Mutating a minibinder against a CENP-V/GFA domain protein

The target is a CENP-V/GFA domain-containing protein from Roseobacteraceae, possibly a single domain of it: MKDASPARFECTCGTVAGEVTSASRKTGTHVECFCVDCRAAQIYLGQPDPHPNGVHIFQISPEMVHFSQGTEHLRILRLGPKGLMRWYADCCKAPLFNTLPKPTIPFAGLIVDRLQDPARIGKVVTQSFLPGKDGARRHKGALTMTMQVLKRAVAARMSGKWRDTPFFDIETGAPTAPVHILDKRERQALFRS

Its site combines a helix with neighboring loops and strands. The binder has 63 residues and starts as: NDADVKEADRFLERLGEHYPYINENPINFLRKLYRLMRKFGFSNEEFKILVLYLYVGDDDFDD

The predicted pose of the binder on its target:
Amino acid sequence: MKDASPARFECTCGTVAGEVTSASRKTGTHVECFCVDCRAAQIYLGQPDPHPNGVHIFQISPEMVHFSQGTEHLRILRLGPKGLMRWYADCCKAPLFNTLPKPTIPFAGLIVDRLQDPARIGKVVTQSFLPGKDGARRHKGALTMTMQVLKRAVAARMSGKWRDTPFFDIETGAPTAPVHILDKRERQALFRS
Amino acid sequence: NDADVKEADRFLERLGEHYPYINENPINFLRKLYRLMRKFGFSNEEFKILVLYLYVGDDDFDD
């Protein structure tokens, strides 16, 4: 059955490629995120503006991610000094993954646009940061997402599998790709509406 | 340990001052989340990282 096979991903030019394990579809969370940072990152990296839609993210444990080629082209964008690590391919600027900044809280968010067969990950479970009344943001399914993220992180920590990650050198704690942090002028220009 | 709890409470209070929807979301849930994360060995820093990502979404919170 096709759900038993790994799911393949690649950047838009094909230089960076890999797969996520079949187990990821049992534990992963399909999220549509409407936050301004996710939108801004897509625009900064030359992607079509997703608005009014959100950015589709498939949240999984990092040990389920395996790059097969092109890792020398990986780069990390951070929209601020404490921001999410947003992994992209420098060859075509395609965003691939988002990670939290420490390997000890295991988390990887695959940008669903990069999956070859996105139907395999199922329907959106959570819509984060939806527009609401009076400028307030609202969330559908956020509590479910939070518990699923925690469940995956606990499982990876208790098993030791959090160390099996392509995103960090566990001995140093450093990310495995160069980081570019936007300065304040770049960030302000990016968030201008 | 008691200092850690006080630090976490100050963090959640500061979030509520800057992001009013945090106070309107289940703040008691976030306190329960904190206790659960500590039970499984996550640090205060790891708790803050997760909360900022899931509920704030602002890569530059300290602005």
């Amino acid at each position: 059955m096709k759900d038993a096979s790994p799911a393949r991903f690649e950047c838009t030019c094909g230089t960076v490629a890999g797969e996520v394990t079949s187990a990821s579809r049992k534990t992963g969370t399909h999220v549509e995120c409407f936050c301004v940072d996710c939108r801004a990152a897509q625009i900064y990296l030359g992607q079509p503006d997703p608005h009014p839609n959100g950015v589709h993210i498939f949240q999984i444990s990092p040990e389920m991610v395996h790059f097969s080629q092109g890792t020398e082209h990986l780069r990390i964008l951070r929209l601020g000094p404490k921001g999410l690590m947003r992994w992209y391919a420098d060859c075509c600027k395609a965003p691939l993954f988002n990670t939290l900044p420490k390997p000890t809280i295991p988390f990887a968010g695959l940008i669903v646009d990069r999956l070859q067969d996105p139907a395999r990950i199922g329907k959106v479970v959570t819509q984060s940061f939806l527009p609401g009344k009076d400028g307030a943001r609202r969330h559908k399914g956020a509590l479910t997402m939070t518990m699923q993220v925690l469940k995956r992180a606990v499982a990876a920590r208790m098993s030791g599998k959090w160390r099996d990650t392509p995103f960090f050198d566990i001995e140093t704690g450093a990310p495995t790709a160069p980081v570019h942090i936007l300065d304040k002028r770049e960030r302000q220009a990016l968030f201008r509406s | 340990n008691d200092a850690d709890v006080k630090e976490a409470d100050r963090f959640l209070e500061r979030l509520g001052e800057h992001y009013p929807y945090i106070n309107e979301n289940p703040i008691n849930f976030l306190r329960k989340l904190y206790r659960l994360m500590r039970k499984f060995g996550f640090s205060n820093e790891e708790f803050k990282i997760l909360v900022l990502y899931l509920y704030v979404g602002d890569d530059d919170f300290d602005d």

The structures and binding effects described here are all computed predictions, not measurements. Each mutant is made from the working design, the best binder up to that point, and compared with it.

Would you expect Y53V/L54F to loosen this binder's hold on the target? No, the predicted hold is about the same, and neither mutation is kept. Valine at 53 still touches target L84 and L100 but loses F107 and the hydrogen bond to Q59. Phenylalanine at 54 retains target M145 and trades T146 for L100, F107 and V149, so one ring may compensate for the other.

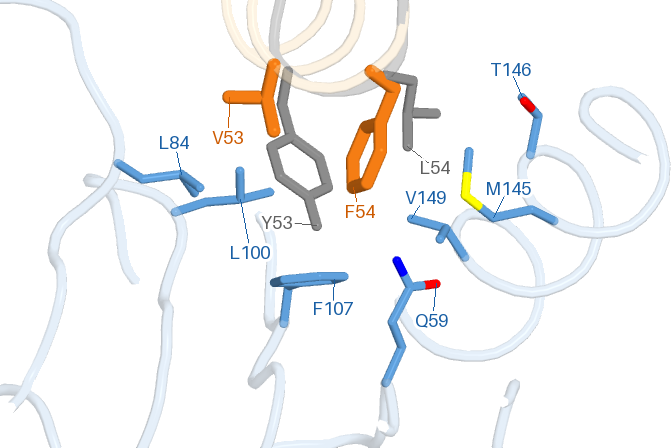
Y53V/L54F near target Q59, L100, F107 and M145, with old side chains gray, new ones orange and target residues blue. Here and below, any dashes link polar atoms that lie close in one sampled model; the text follows the consensus of the predictions, so the two can differ.

If we introduced M37Y/F42V, should we expect the binder to improve? No, expect a decline. Tyrosine at 37 meets target L150, as methionine does. The loop residue F42 rests against target I105, A153, V154 and R157, whereas valine only grazes R157. Losing that broad, mostly nonpolar contact is the likelier cause.

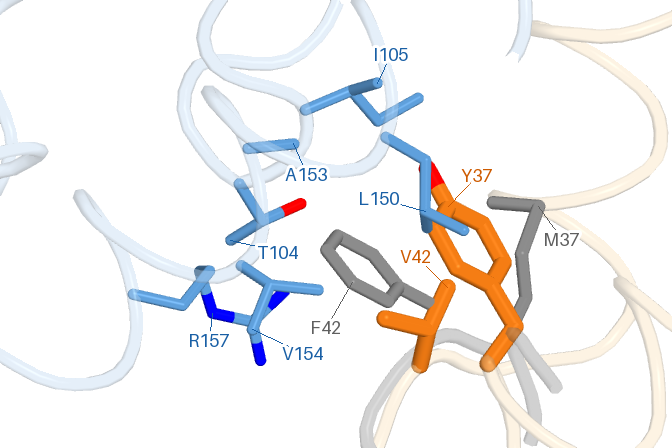
M37Y/F42V with target I105, L150, A153, V154 and R157.

Could G41D/F42E give the binder a tighter hold on the target? No, a far looser hold is predicted. Aspartate at 41 lacks glycine's backbone hydrogen bond to target R157, and glutamate at 42 finds no stable partner. Acids might seem suited to a nearby arginine, but this loop probably depends on a hydrophobic side chain, and perhaps on glycine's flexibility.

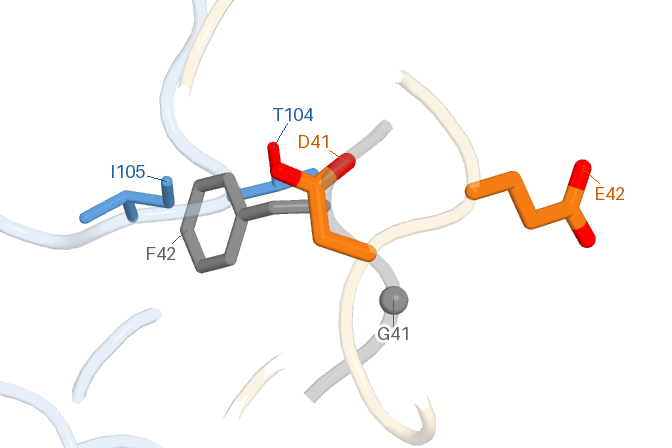
G41D/F42E with target T104 and I105, the old binder overlaid on the new pose.

Would you expect E46D/V56A to weaken the binder's grip? No, the modelled grip hardly changes, and the working design stays. In helix 3, the shorter aspartate at 46 gives up the salt bridge to target R157 but still hydrogen-bonds to T104 and touches I105, suggesting that the bridge is dispensable. Position 56 only brushes target F129 with either side chain.

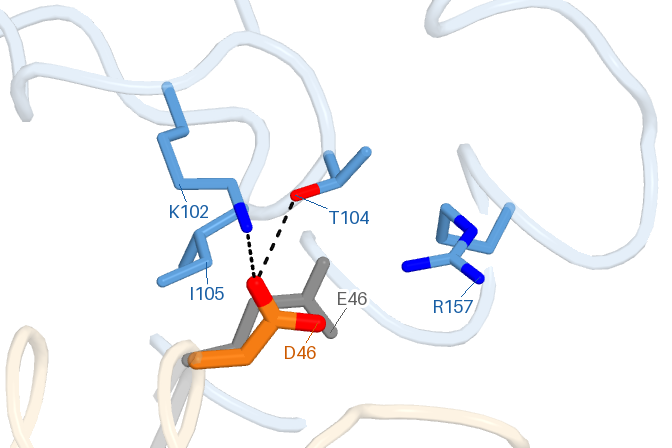
E46D with target K102, T104, I105 and R157.

If we made L36F/D60R, should the binder improve? No, expect no meaningful change, so neither is carried forward. Both leucine and phenylalanine at 36, in helix 2, lie against target L150. Reversing the charge at loop position 60 swaps a salt bridge with target R187 for one with D37 and adds contact with F191, plausibly an even trade.

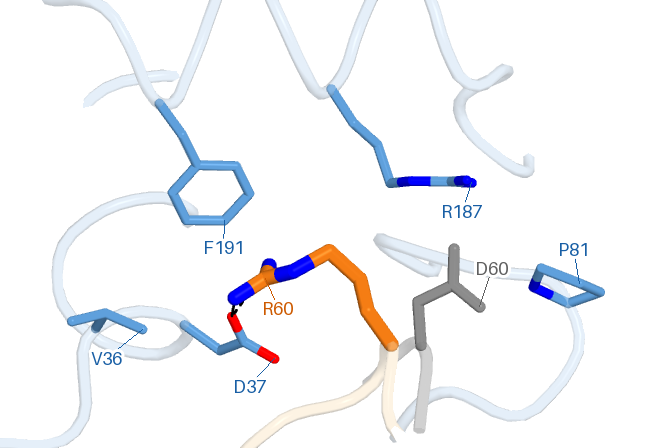
D60R with target D37, R187 and F191.

Could F42Q/D62N tighten the hold? No, the computed hold is looser. Glutamine at 42 hydrogen-bonds to target R157 and the backbone of T104, but the ring's packing is gone, as is binder E46's salt bridge. Position 62 remains at the fringe. The new polar bonds apparently do not repay the lost hydrophobic contact.

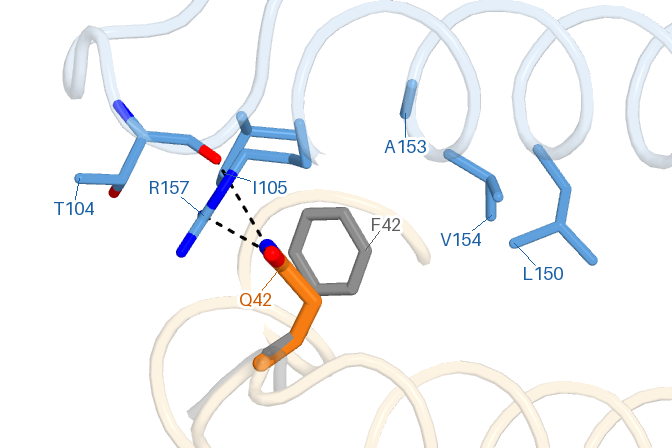
F42Q with target T104, I105, A153, V154 and R157.

Would you expect N25Q/L36I to loosen the hold? No, it is predicted to tighten it, and this mutant becomes the working design. Position 25 has no lasting target contact before or after, and isoleucine at 36 retains target L150. Elsewhere, binder L33, F40 and L50 gain contacts with target L150, M158 and V149, respectively, while binder E45 loses its salt bridge to target K102. Helix 2 may sit better against the target, though neither mutation can be credited alone.

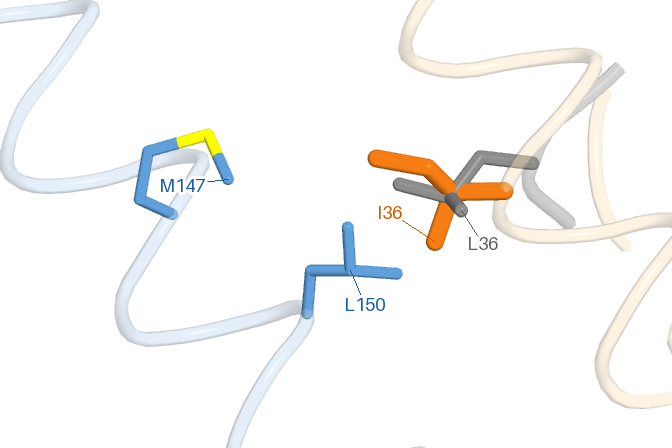
L36I with target M147 and L150.

If we introduced L54E/D62K, should we expect a better binder? No, expect a steep decline. L54 in helix 3 lies against target M145 and T146, whereas glutamate makes only glancing contacts. Position 62 goes from skimming target P81 to having no steady partner, and binder Y21, V56 and D59 all lose target R137. The likeliest problem is the cost of putting a charge where leucine packs.

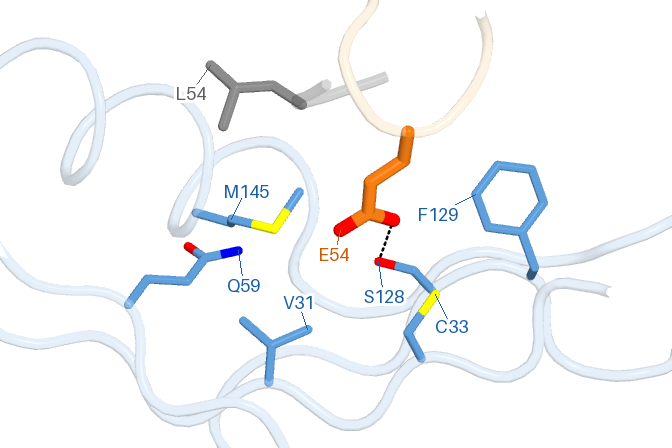
L54E with target C33, Q59, F129 and M145, the old binder overlaid on the new pose.

Could P26M/E45D give the binder a firmer grip? Yes, a firmer grip is predicted, and both mutations join the working design. Neither proline nor methionine at 26 steadily touches the target, and position 45 goes from no stable contact to grazing target K102. Binder F29 gains target M147, while binder V56 and D59 lose their bonds to target R137. These contacts do not explain the gain, though replacing proline might alter how helix 2 sits.

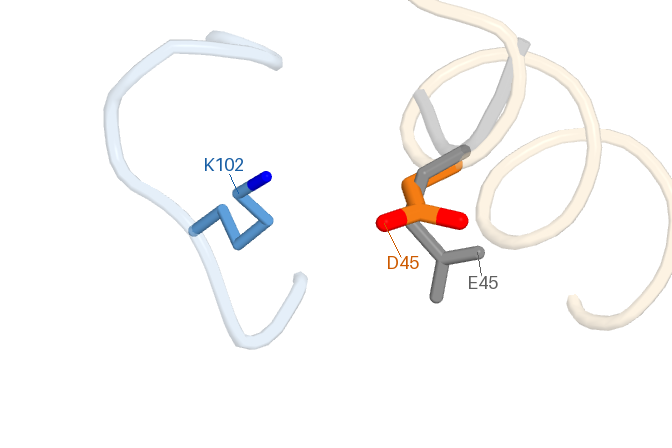
E45D with target K102.

Would you expect F40A/D58T to loosen the hold? Yes, it loosens in the prediction. Alanine at 40, in helix 2, keeps target V154 but loses M158. Despite lying near the like charge of target D37, the loop residue D58 forms a salt bridge with target R86 and hydrogen bonds with D37 and L84, all of which threonine loses. Either mutation could be responsible.

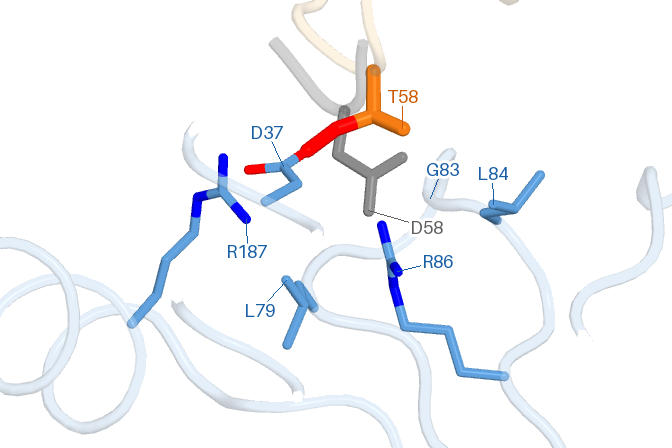
D58T with target D37, G83, L84 and R86.

If we made F42L/Y55F, should we expect an improvement? No, a decline is expected. Leucine at 42 scarcely reaches target R157 and loses A153 and V154, and binder G41's backbone hydrogen bond goes too. Phenylalanine at 55, in helix 3, still touches target A142 but has no hydroxyl to bond with T146. Both conservative swaps may therefore carry a cost.

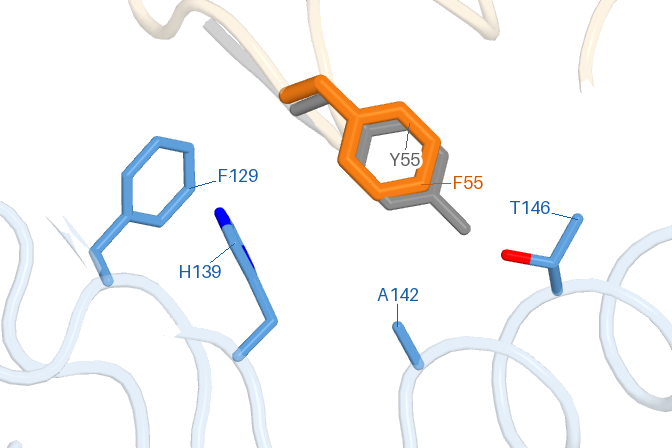
Y55F with target F129, H139, A142 and T146.

Could Y53F/D58N give a tighter hold? No, the predicted hold stays similar, and the working design is retained. Phenylalanine at 53 preserves tyrosine's contacts with target L84, L100 and F107. Asparagine at 58 loses aspartate's salt bridge and hydrogen bonds with little apparent penalty, which suggests that F40A is the costlier half of F40A/D58T.

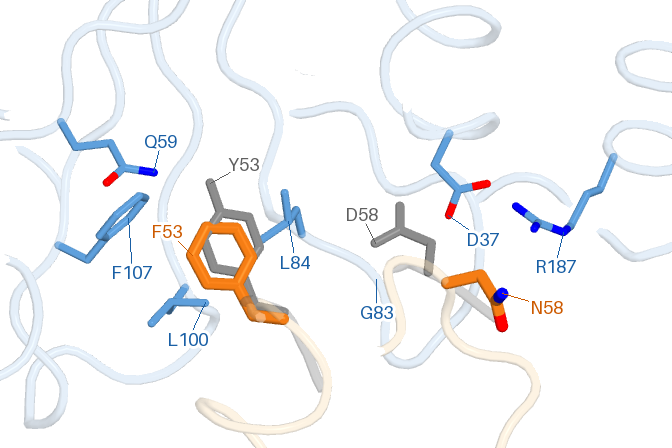
Y53F/D58N with target D37, L84, L100, F107 and R187.

Would you expect F40Q/L50M to weaken the grip? Yes, the modelled grip is weaker. Methionine at 50, in helix 3, meets target V149 just as leucine does. Glutamine at 40 retains target V154 but loses M158, and a polar amide is probably a poor substitute for a ring on this nonpolar patch.

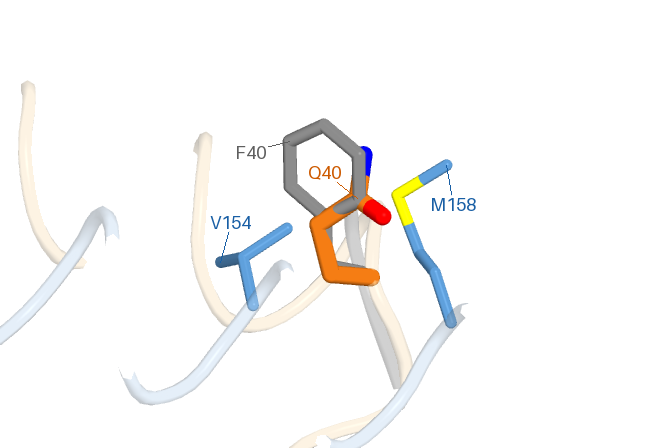
F40Q with target V154 and M158.

If we introduced L33I/Y53E, should the binder improve? No, expect little change, and neither mutation is adopted. Isoleucine at 33 preserves contact with target T146 and L150. Glutamate at 53 loses target F107 but still lies along L84 and L100, perhaps using its carbon stem while its charge stays solvated. New contacts by binder Y21, M26 and M37 may also compensate.

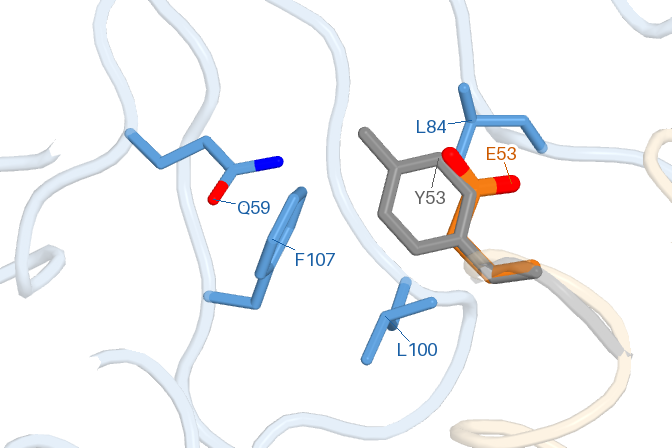
Y53E with target Q59, L84, L100 and F107.

Could M26I/K39A strengthen the hold? No, the computed hold is much the same, so the working design stands. Neither of these helix 2 positions has a persistent target contact before or after mutation, which fits the neutral result.

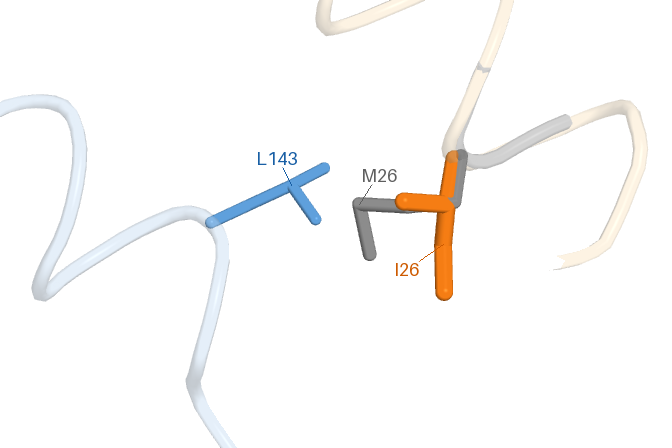
M26I with target L143.

Would you expect F40V/E46L to loosen the binder's hold? Yes, a looser hold is predicted. Valine at 40 loses target M158 and only skims V154. Leucine at 46 lies against target K102, T104 and I105 but cannot make glutamate's hydrogen bond or salt bridge. Both the reduced packing at 40 and the missing polar bonds may contribute.

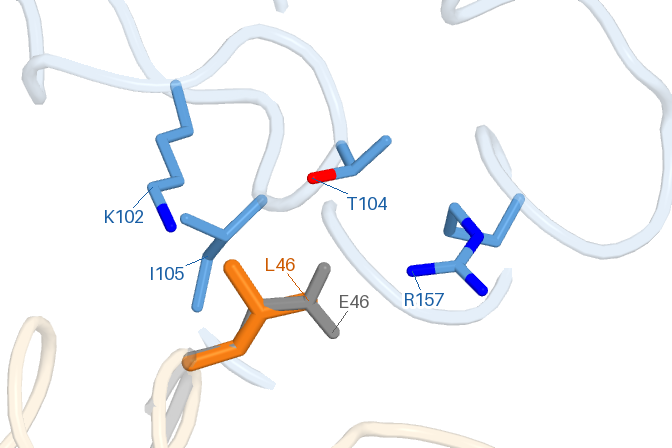
E46L with target K102, T104, I105 and R157.

If we made F40W/E46R, should we expect the binder to improve? No, expect it to get worse. Tryptophan at 40 keeps target V154 and M158. Arginine at 46 retains only target I105, losing the bonds to T104 and R157. A positive charge near target K102 and R157 is a plausible cause, although tryptophan's bulk cannot be ruled out.

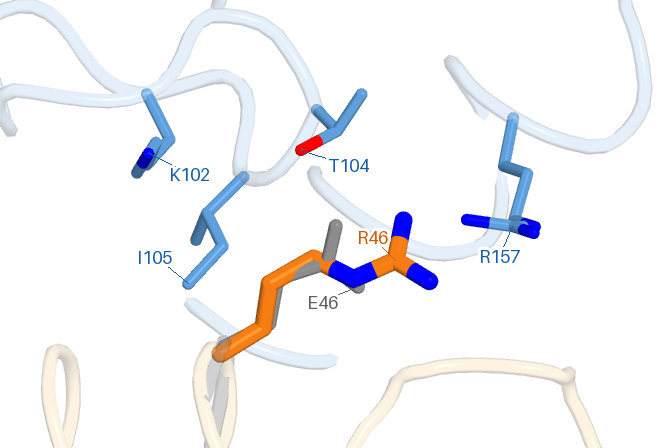
E46R with target K102, T104, I105 and R157.

The best design overall carries N25Q/P26M/L36I/E45D. It is predicted to be far better than the start, with a confidently modelled interface, and its sequence is: NDADVKEADRFLERLGEHYPYINEQMINFLRKLYRIMRKFGFSNDEFKILVLYLYVGDDDFDD

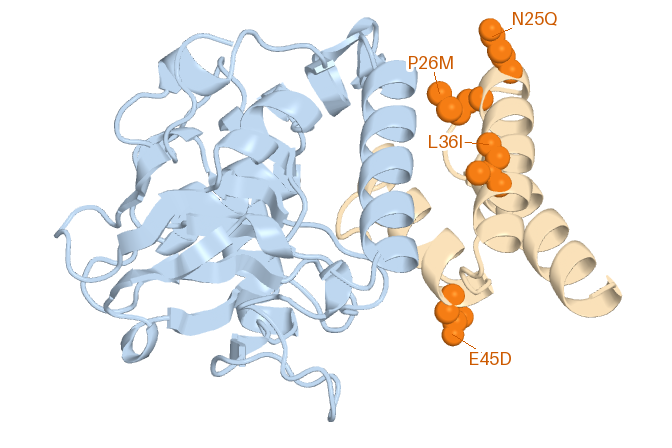
The whole final complex, with the target pale blue, the binder pale orange and side chains that differ from the start as orange spheres.

The predictions favor a binder that covers the target helix from A142 to M158 with largely hydrophobic side chains, here F29, L33, I36, F40, F42, L50, L54 and Y55. Phenylalanine looks best at binder positions 40 and 42, since every mutant replacing either fares worse, though always alongside a second mutation. Binder I49 and Y53 cover the patch around target L100, with position 53 apparently tolerant of quite different side chains.

At the polar edge, the predictions favor binder G41, whose backbone bonds to target R157, and an acid at binder position 46 that reaches target T104. Binder D58's polar bonds seem less important. The changes to avoid appear to be smaller or polar side chains at binder positions 40 and 42, leucine or arginine at 46, and especially an acid at 42 or 54. The predicted gains come from conservative or peripheral mutations that leave the hydrophobic face intact.